Side-chain swaps in a nanobody against ribose-5-phosphate isomerase B

The starting design is a nanobody modelled against ribose-5-phosphate isomerase B, with all three of its CDR loops touching the enzyme. Every structure and binding outcome here is a computational prediction, and none comes from an assay.

Target sequence: MPNSYPPLKIALGSDHAGFELKERLKRRLVEEGYQCIDFGTDNPQSCDYPDFSFAVANAVASGKCDTGIVICGTGIGSSIAANKVQGVRCALCWNEYTARMARHHNDANVLALGARVIGAELAWEIVKVWLETPFSNDERHKRRVGKISAFEVSETKREEKAKC

Starting design: EVQLVESGGGLVQPGGSLTLSCAASGSTSRPRSSAWYRQAPGKKRELVAEIYRDGGTEYMDSVKGRFTISRDNAKNSVYLQMNSLRAEDTAVYYCAAYYRVSGIRRSEHWGQGTLVTVSS

A model of the two together, with the target as the first chain:
């Protein structure tokens, strides 16, 4: 069997403010051949953004999904929550440039969007750039990302020692 | 140049058991996930079971409780224990391994398959 690069598996999550944008993006992603796992919310009723952000972030960190998209009103709270999960680098993006740089330089693996900040067409352009942009593998960027990863590991070991 | 080699297929009677093995070579890292697929004649290839780097597993509904995916990281091997086999489990079983390439991309690697025939 020849080796190949399968379609990305994308975790999706939003609170009520991001619900309609999430549903629009999901439809377009499925039309483009991506596999989506939708962690909610499933209706526009008020809910708490950390619930879906943790679900998406955990799916990415575990390897169930390749990347994730979290959406709330501004994207800020969702990005904060997702970044608490070890192995996740969540980037709040509001245009194609921030999406490109988040992937290219920072190797970010979860995208945060603000549904009250950007329109649905711009959000789709952001998502396309996010999914198409590889990490540069530039040594200076690998080094900087590595400092973030090392900090995460050192915090885990510090907490483990404190329980003794 | 990741290479995957399946073994353990064969002819078995209904209700019997088989263990499939998949040995990986040519990689310096562990895969993000490994999976078993199967393809019966005239049918689409379908995911049977997947094991993730964190040890989490997923199974197709029809094999839950009968099949178990496991791995041995020291041997770079993934196994599928198949119990209570049924005629509808007859298929070519393929091992797949997925390696992280650039943060959010994965490469997909396949073995050549091993035939399992469940027949009286």
């Amino acid at each position: 069997m020849p080796n190949s690069y399968p379609p990305l598996k994308i975790a999706l999550g939003s609170d009520h403010a991001g619900f309609e944008l999430k549903e629009r993006l999901k439809r377009r992603l499925v039309e483009e051949g991506y596999q989506c796992i939708d962690f909610g919310t499933d209706n526009p009723q008020s809910c708490d953004y950390p619930d879906f952000s943790f679900a998406v972030a955990n799916a990415v960190a575990s390897g169930k999904c390749d990347t994730g998209i979290v959406i709330c009103g501004t994207g800020i709270g969702s990005s904060i929550a997702a970044n608490k999960v070890q192995g996740v680098r969540c980037a709040l993006c509001w245009n194609e440039y921030t999406a490109r740089m988040a992937r290219h330089h920072n190797d970010a693996n979860v995208l945060a969007l603000g549904a009250r900040v950007i329109g649905a067409e711009l959000a789709w352009e952001i998502v396309k750039v996010w999914l198409e942009t590889p990490f540069s593998n530039d040594e200076r960027h690998k080094r900087r990302v590595g400092k973030i990863s090392a900090f995460e590991v050192s915090e885990t070991k510090r907490e483990e020692k404190a329980k003794c | 140049e990741v290479q995957l080699v399946e073994s353990g297929g064969g002819l078995v009677q209904p209700g019997g058991s088989l263990t499939l093995s998949c040995a990986a070579s040519g990689s310096t890292s562990r895969p993000r996930s490994s999976a078993w697929y199967r393809q019966a004649p005239g049918k689409k290839r379908e995911l049977v079971a997947e094991i993730y780097r964190d040890g989490g597993t997923e199974y197709m509904d029809s094999v839950k409780g009968r099949f178990t995916i496991s791995r041995d990281n020291a041997k770079n091997s993934v196994y599928l224990q198949m119990n209570s086999l049924r005629a509808e489990d007859t298929a070519v079983y393929y091992c797949a391994a997925y390696y992280r390439v650039s943060g959010i991309r994965r490469s997909e690697h396949w073995g050549q398959g091993t035939l399992v025939t469940v027949s009286s």

Numbering is sequential along each chain and follows no antibody scheme. In CDR1, Arg32 forms a salt bridge with target Asp66. CDR2 lies against the target stretch from Ser62 to Lys64, and its Glu50 and Glu58 pair with target Lys9 and Lys64. CDR3 runs from target Arg103, past Asp66, to the enzyme's N-terminal segment. Each new design is made from, and compared with, the best so far, called the working design.

With Y52Q in CDR2, predicted affinity is far lower. The binder's tyrosine rests against target Gly63 and Lys64, and glutamine probably cannot replace that broad aromatic surface. The variant cannot be placed reliably, so its contacts are unknown.

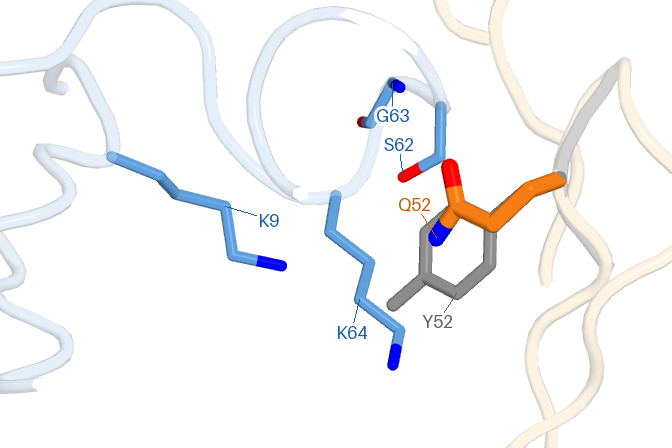
Y52Q laid onto the earlier pose, with the old side chain gray, the new one orange, and target Lys9, Ser62, Gly63 and Lys64 blue. Only one of the repeated predictions is pictured each time, with dashes for its possible hydrogen bonds; only those that persist from model to model count as bonds in the text.

The CDR3 swap G103K comes out far behind in the prediction. The binder's glycine only grazes target Asp107, and the lysine version has no dependable pose. A long, charged side chain may be hard to accommodate here.

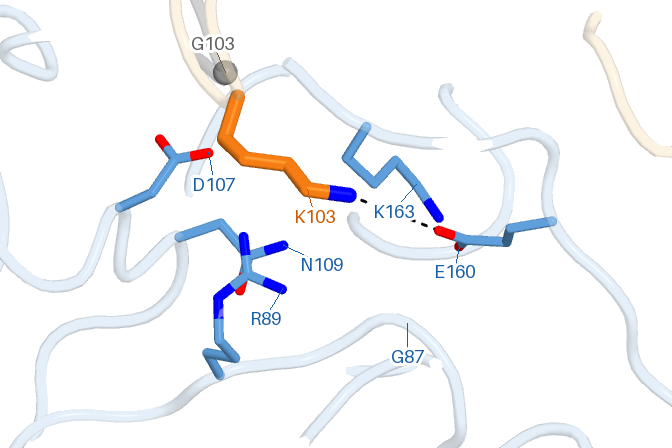
G103K with target Arg89, Asp107 and Asn109.

S107Y, also in CDR3, greatly reduces predicted binding. Binder Ser107 sits against target Tyr5, where a second ring may be too bulky, though the variant's placement is too uncertain to tell.

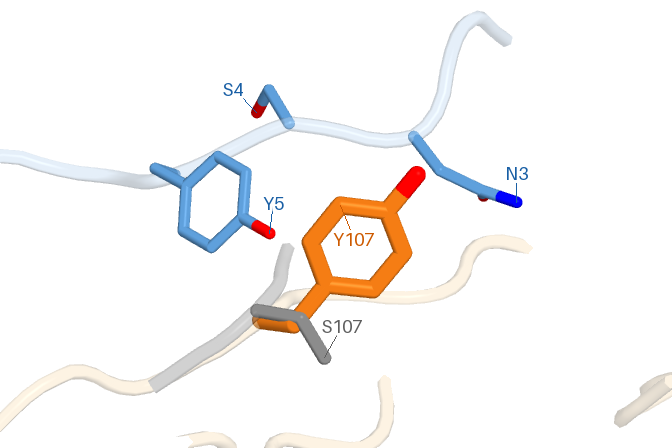
S107Y beside target Asn3, Ser4 and Tyr5.

For the CDR3 pair I104A/R105Y, predicted affinity is much lower. Binder Ile104 nestles among target Asp66, Thr67, Arg103 and Asn109, while binder Arg105 hydrogen-bonds to the backbone of target Glu132. No trustworthy pose remains, and the loss cannot be assigned to either swap alone.

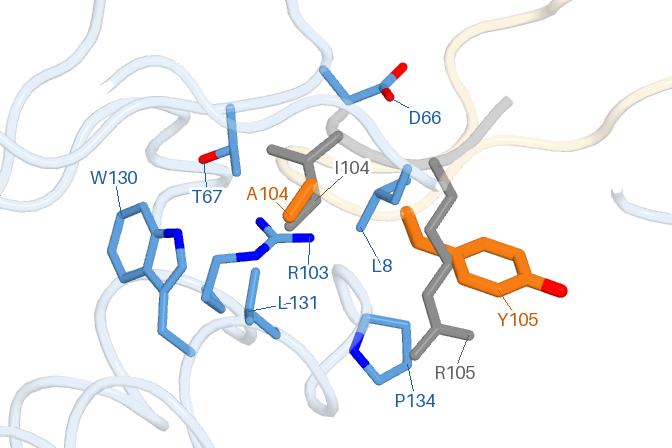
I104A/R105Y with target Asp66, Thr67, Arg103 and Trp130.

R53Q in CDR2 improves predicted binding and gives a new working design. The arginine hardly reaches target Ser62, whereas the glutamine makes a backbone-to-backbone hydrogen bond with it. Binder Arg32 also gains packing against target Asp66. Because the new bond uses the main chain, glutamine may help by letting the loop settle.

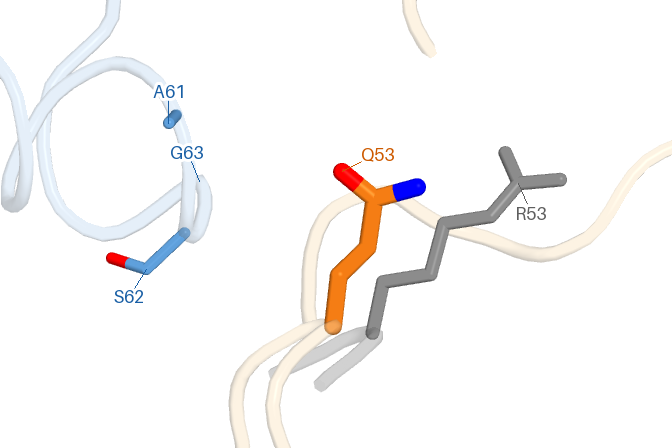
R53Q beside target Ala61, Ser62 and Gly63.

R105I in CDR3 leaves predicted binding about the same and is not kept. Arginine touches target Leu8 and bonds to the Leu131 backbone, while isoleucine leans on target Tyr5 instead. Binder Arg32 also loses its packing against target Gly63. The new hydrophobic contact may roughly offset these losses.

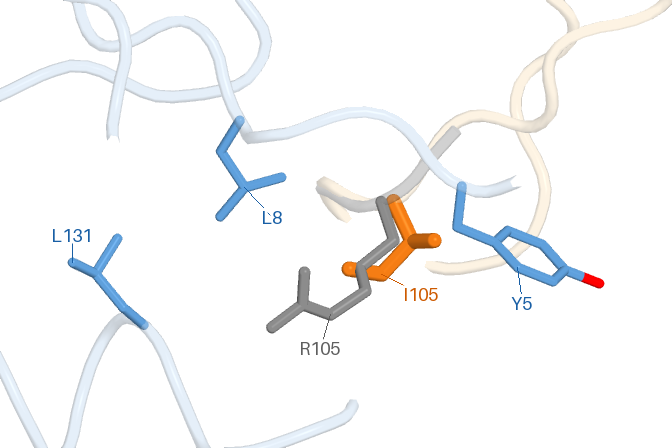
R105I with target Tyr5, Leu8 and Leu131.

When G103K is made with binder Gln53 in place, predicted affinity is lower. The lysine lies against target Asp107 and Asn109, making more contact than glycine, but brings its positive charge near target Arg89. Binder Val101 now meets target Tyr5, while binder Arg32 stops packing against target Asp66. Repulsion plausibly outweighs the added contact.

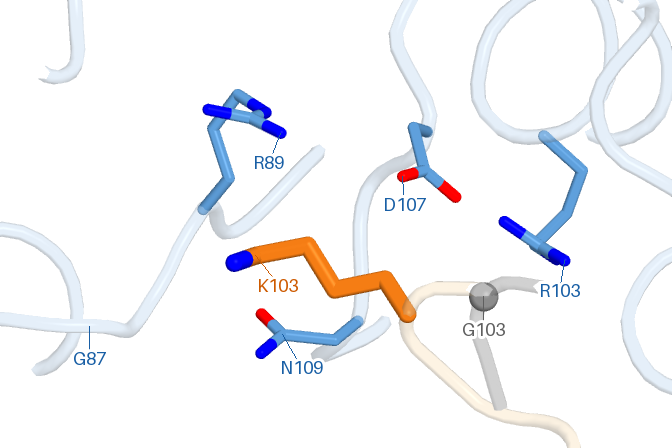
G103K among target Arg89, Arg103, Asp107 and Asn109.

The CDR2 swap D54S comes out roughly level in the prediction, so Asp54 stays. Serine keeps the contact with target Ser62 and adds a main-chain hydrogen bond to it. Binder Val101 and Ser102 gain contacts with target Tyr5 and Pro134, but binder Arg105 loses its bond to target Leu131.

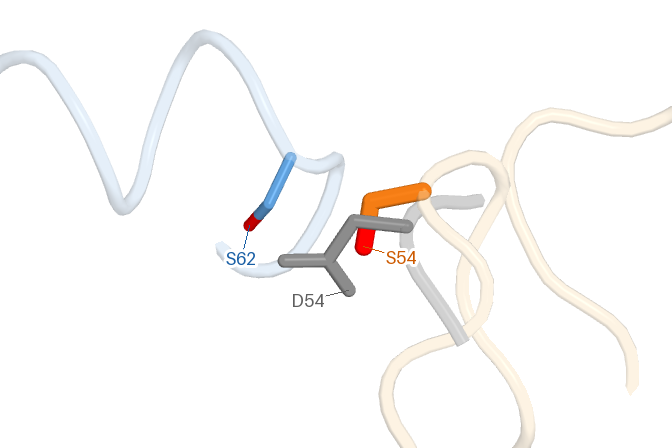
D54S beside target Ser62.

Y52W/R105S, spanning CDR2 and CDR3, sharply reduces predicted binding. It replaces a tyrosine lying against target Lys64 and an arginine that reaches target Leu8 and Leu131. With no reliable pose and neither swap made alone, the cause remains open.

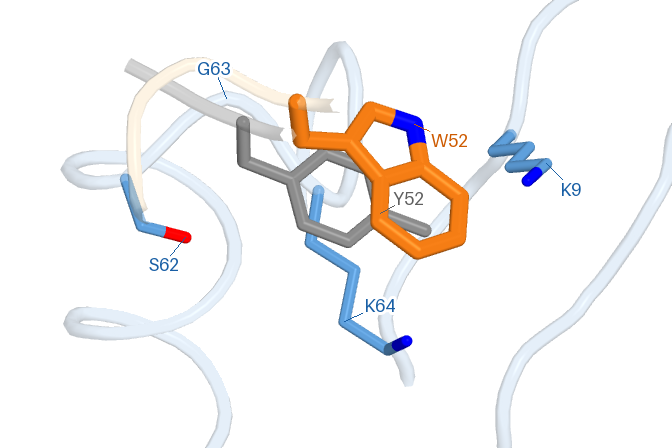
Y52W with target Lys9, Ser62, Gly63 and Lys64.

With S102D in CDR3, predicted affinity is higher, and the swap is carried forward. Serine only brushes target Arg103 and Phe135. Aspartate forms a salt bridge with the arginine, rests against the phenylalanine and hydrogen-bonds to its backbone. These gains appear to outweigh the nearby negative charge of target Asp107 and the loss of contacts from binder Ile104 to target Asp66 and from binder Arg106 to target Pro7.

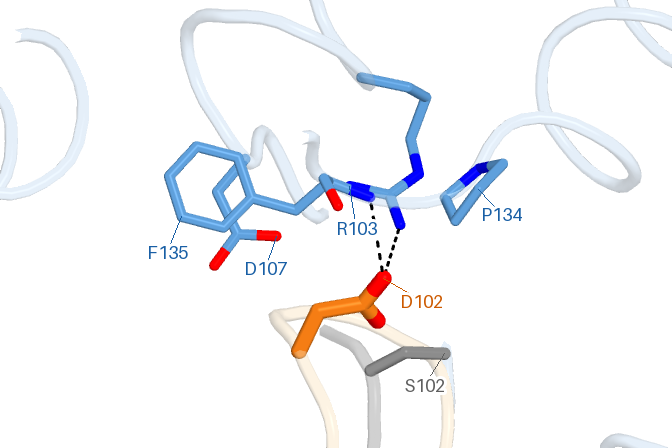
S102D with target Arg103, Asp107, Pro134 and Phe135.

At the same position, D102W falls far behind in the prediction. Tryptophan touches target Asp107, Phe135, Lys142 and Val145, but gives up the salt bridge and hydrogen bond. The pose shifts, and binder Arg105 loses its bonds to the target backbone, suggesting that the ring fits only by displacing the binder.

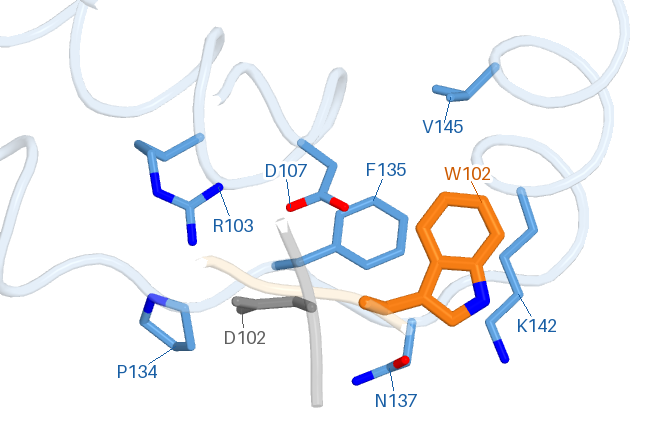
D102W with target Arg103, Asp107, Phe135, Lys142 and Val145.

With D102N, predicted binding is essentially unchanged, and Asp102 remains. Asparagine lacks the salt bridge but avoids the like charge beside target Asp107, and the residue hydrogen-bonds to target Arg103, Phe135 and Asn137, partly through its backbone. A compact polar residue that engages the target's Phe135 backbone may therefore matter more than charge.

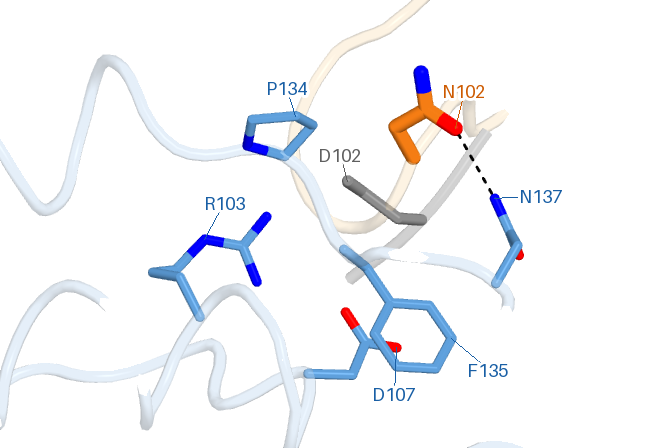
D102N with target Arg103, Pro134, Phe135 and Asn137.

R100F in CDR3 lowers predicted affinity. The arginine only skims target Ala61, and phenylalanine finds no lasting partner. Such sparse contacts do not explain the drop.

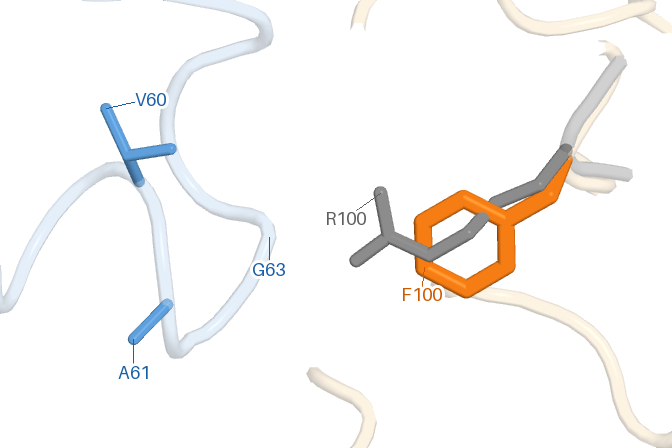
R100F near target Val60, Ala61 and Gly63.

Further along CDR3, R106W gives far lower predicted affinity. Tryptophan still touches target Asp66, hydrogen-bonds to it and adds contact with target Pro6, but the arginine's salt bridge is gone. A neutral hydrogen bond seems a poor substitute for a positive charge beside this carboxylate.

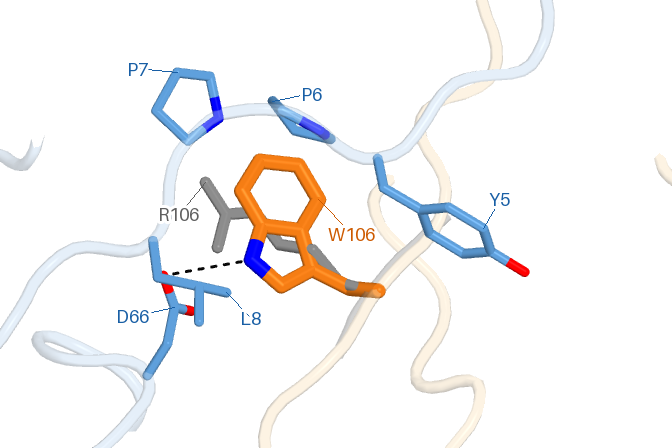
R106W with target Pro6, Pro7, Leu8 and Asp66.

The CDR1 swap R32K comes out ahead in the prediction and joins the working design. Lysine keeps the arginine's salt bridge with target Asp66 and its hydrogen bond to the target Gly63 backbone, and adds packing against Asp66. Binder Glu50 also regains its salt bridge with target Lys9. The smaller charged group may simply fit more snugly.

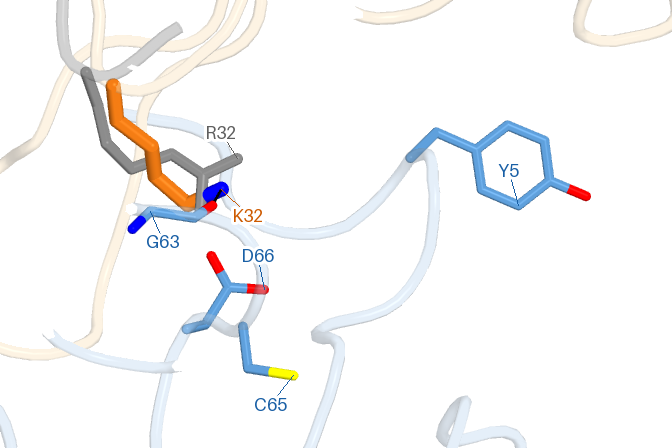
R32K with target Gly63, Cys65 and Asp66.

Next door, S33A makes little difference to predicted binding and is not retained. Serine has no persistent contact with the target, and alanine scarcely meets target Gly63, consistent with a position at the margin of the interface.

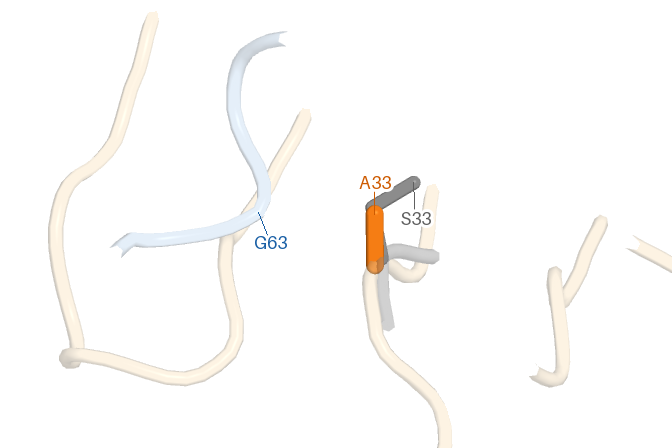
S33A near target Gly63.

D102R in CDR3 greatly reduces predicted binding. Where aspartate pairs with target Arg103 and bonds to the Phe135 backbone, arginine holds on to nothing. The binder moves, and although its Glu108 gains hydrogen bonds with target Ser4, its Lys32 and Gly103 lose theirs to target Gly63 and Asp107. A long, positive side chain is probably both too large for this site and repelled by target Arg103.

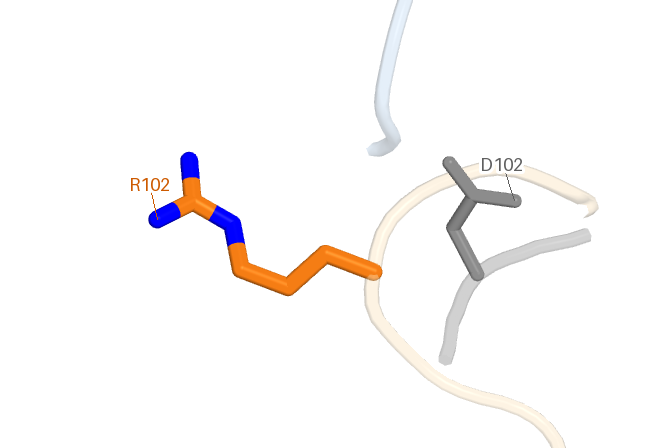
D102R with the earlier binder laid onto the new pose, and no target residue near enough to be drawn.

With Y98F/I104S in CDR3, predicted binding is improved, and both swaps are kept. Phenylalanine lies against target Pro6, as tyrosine does. Serine gives up the isoleucine's contacts with target Asn109 and Trp130, keeps those with Thr67 and Arg103, and adds a hydrogen bond to that arginine. In the binder's framework, Tyr37 now meets target Tyr5 and Pro6, and Arg45 forms a backbone hydrogen bond to Tyr5, while binder Glu108 leaves that tyrosine. Neither swap can be credited alone.

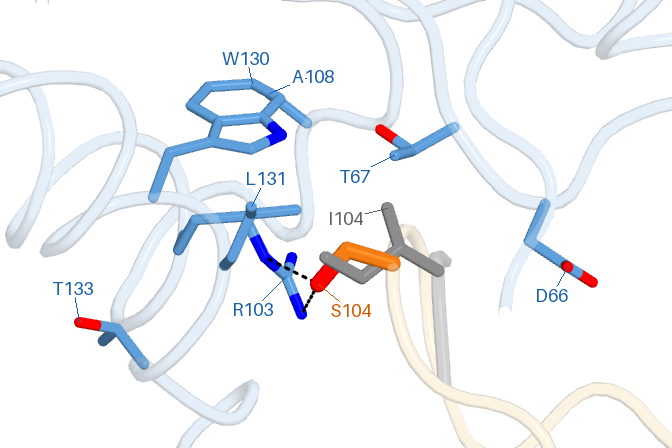
I104S with target Asp66, Thr67, Arg103 and Trp130.

This working design, R32K/R53Q/Y98F/S102D/I104S, is the best overall. Its predicted affinity is far higher than that of the starting design, and its interface is modelled with confidence.

Final design: EVQLVESGGGLVQPGGSLTLSCAASGSTSRPKSSAWYRQAPGKKRELVAEIYQDGGTEYMDSVKGRFTISRDNAKNSVYLQMNSLRAEDTAVYYCAAFYRVDGSRRSEHWGQGTLVTVSS

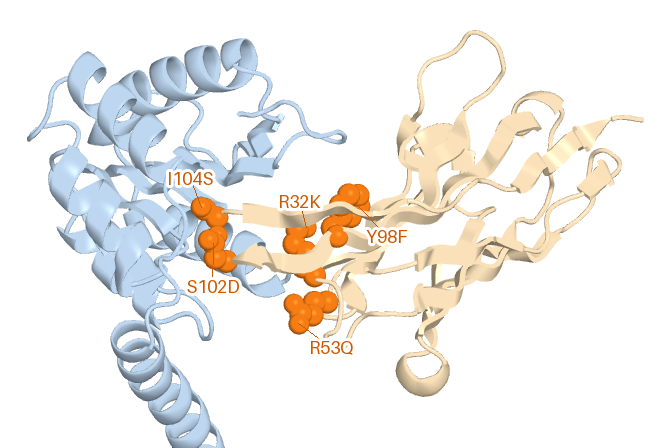
The whole final complex, with the target pale blue, the binder pale orange and the side chains that differ from the start as orange spheres.

The predictions favor a binder that meets target Asp66 with positive charges from two loops. At binder position 32 they prefer lysine to arginine, and at 106 they strongly prefer arginine to tryptophan. At binder position 102 they favor a compact polar side chain, aspartate or asparagine, that engages target Arg103 and the Phe135 backbone. Serine appears too short there, and tryptophan and arginine both shift the pose and are best avoided.

In CDR2, the predictions favor Tyr52 against target Gly63 and Lys64, and glutamine over arginine at 53, beside target Ser62. Binder Glu50 and Glu58 complement target Lys9 and Lys64, though no swap tests them. In CDR3, Phe98 against target Pro6 and Ser104 bonded to target Arg103 are favored as a pair, with the framework resting on target Tyr5 and Pro6.

Predicted binding tolerates alanine at binder position 33, serine at 54 and isoleucine at 105, without gaining from them. It suffers with lysine in place of binder Gly103, tyrosine in place of Ser107 and phenylalanine in place of Arg100. Across this surface, the predictions favor matched charges and compact hydrogen-bonding groups over added bulk.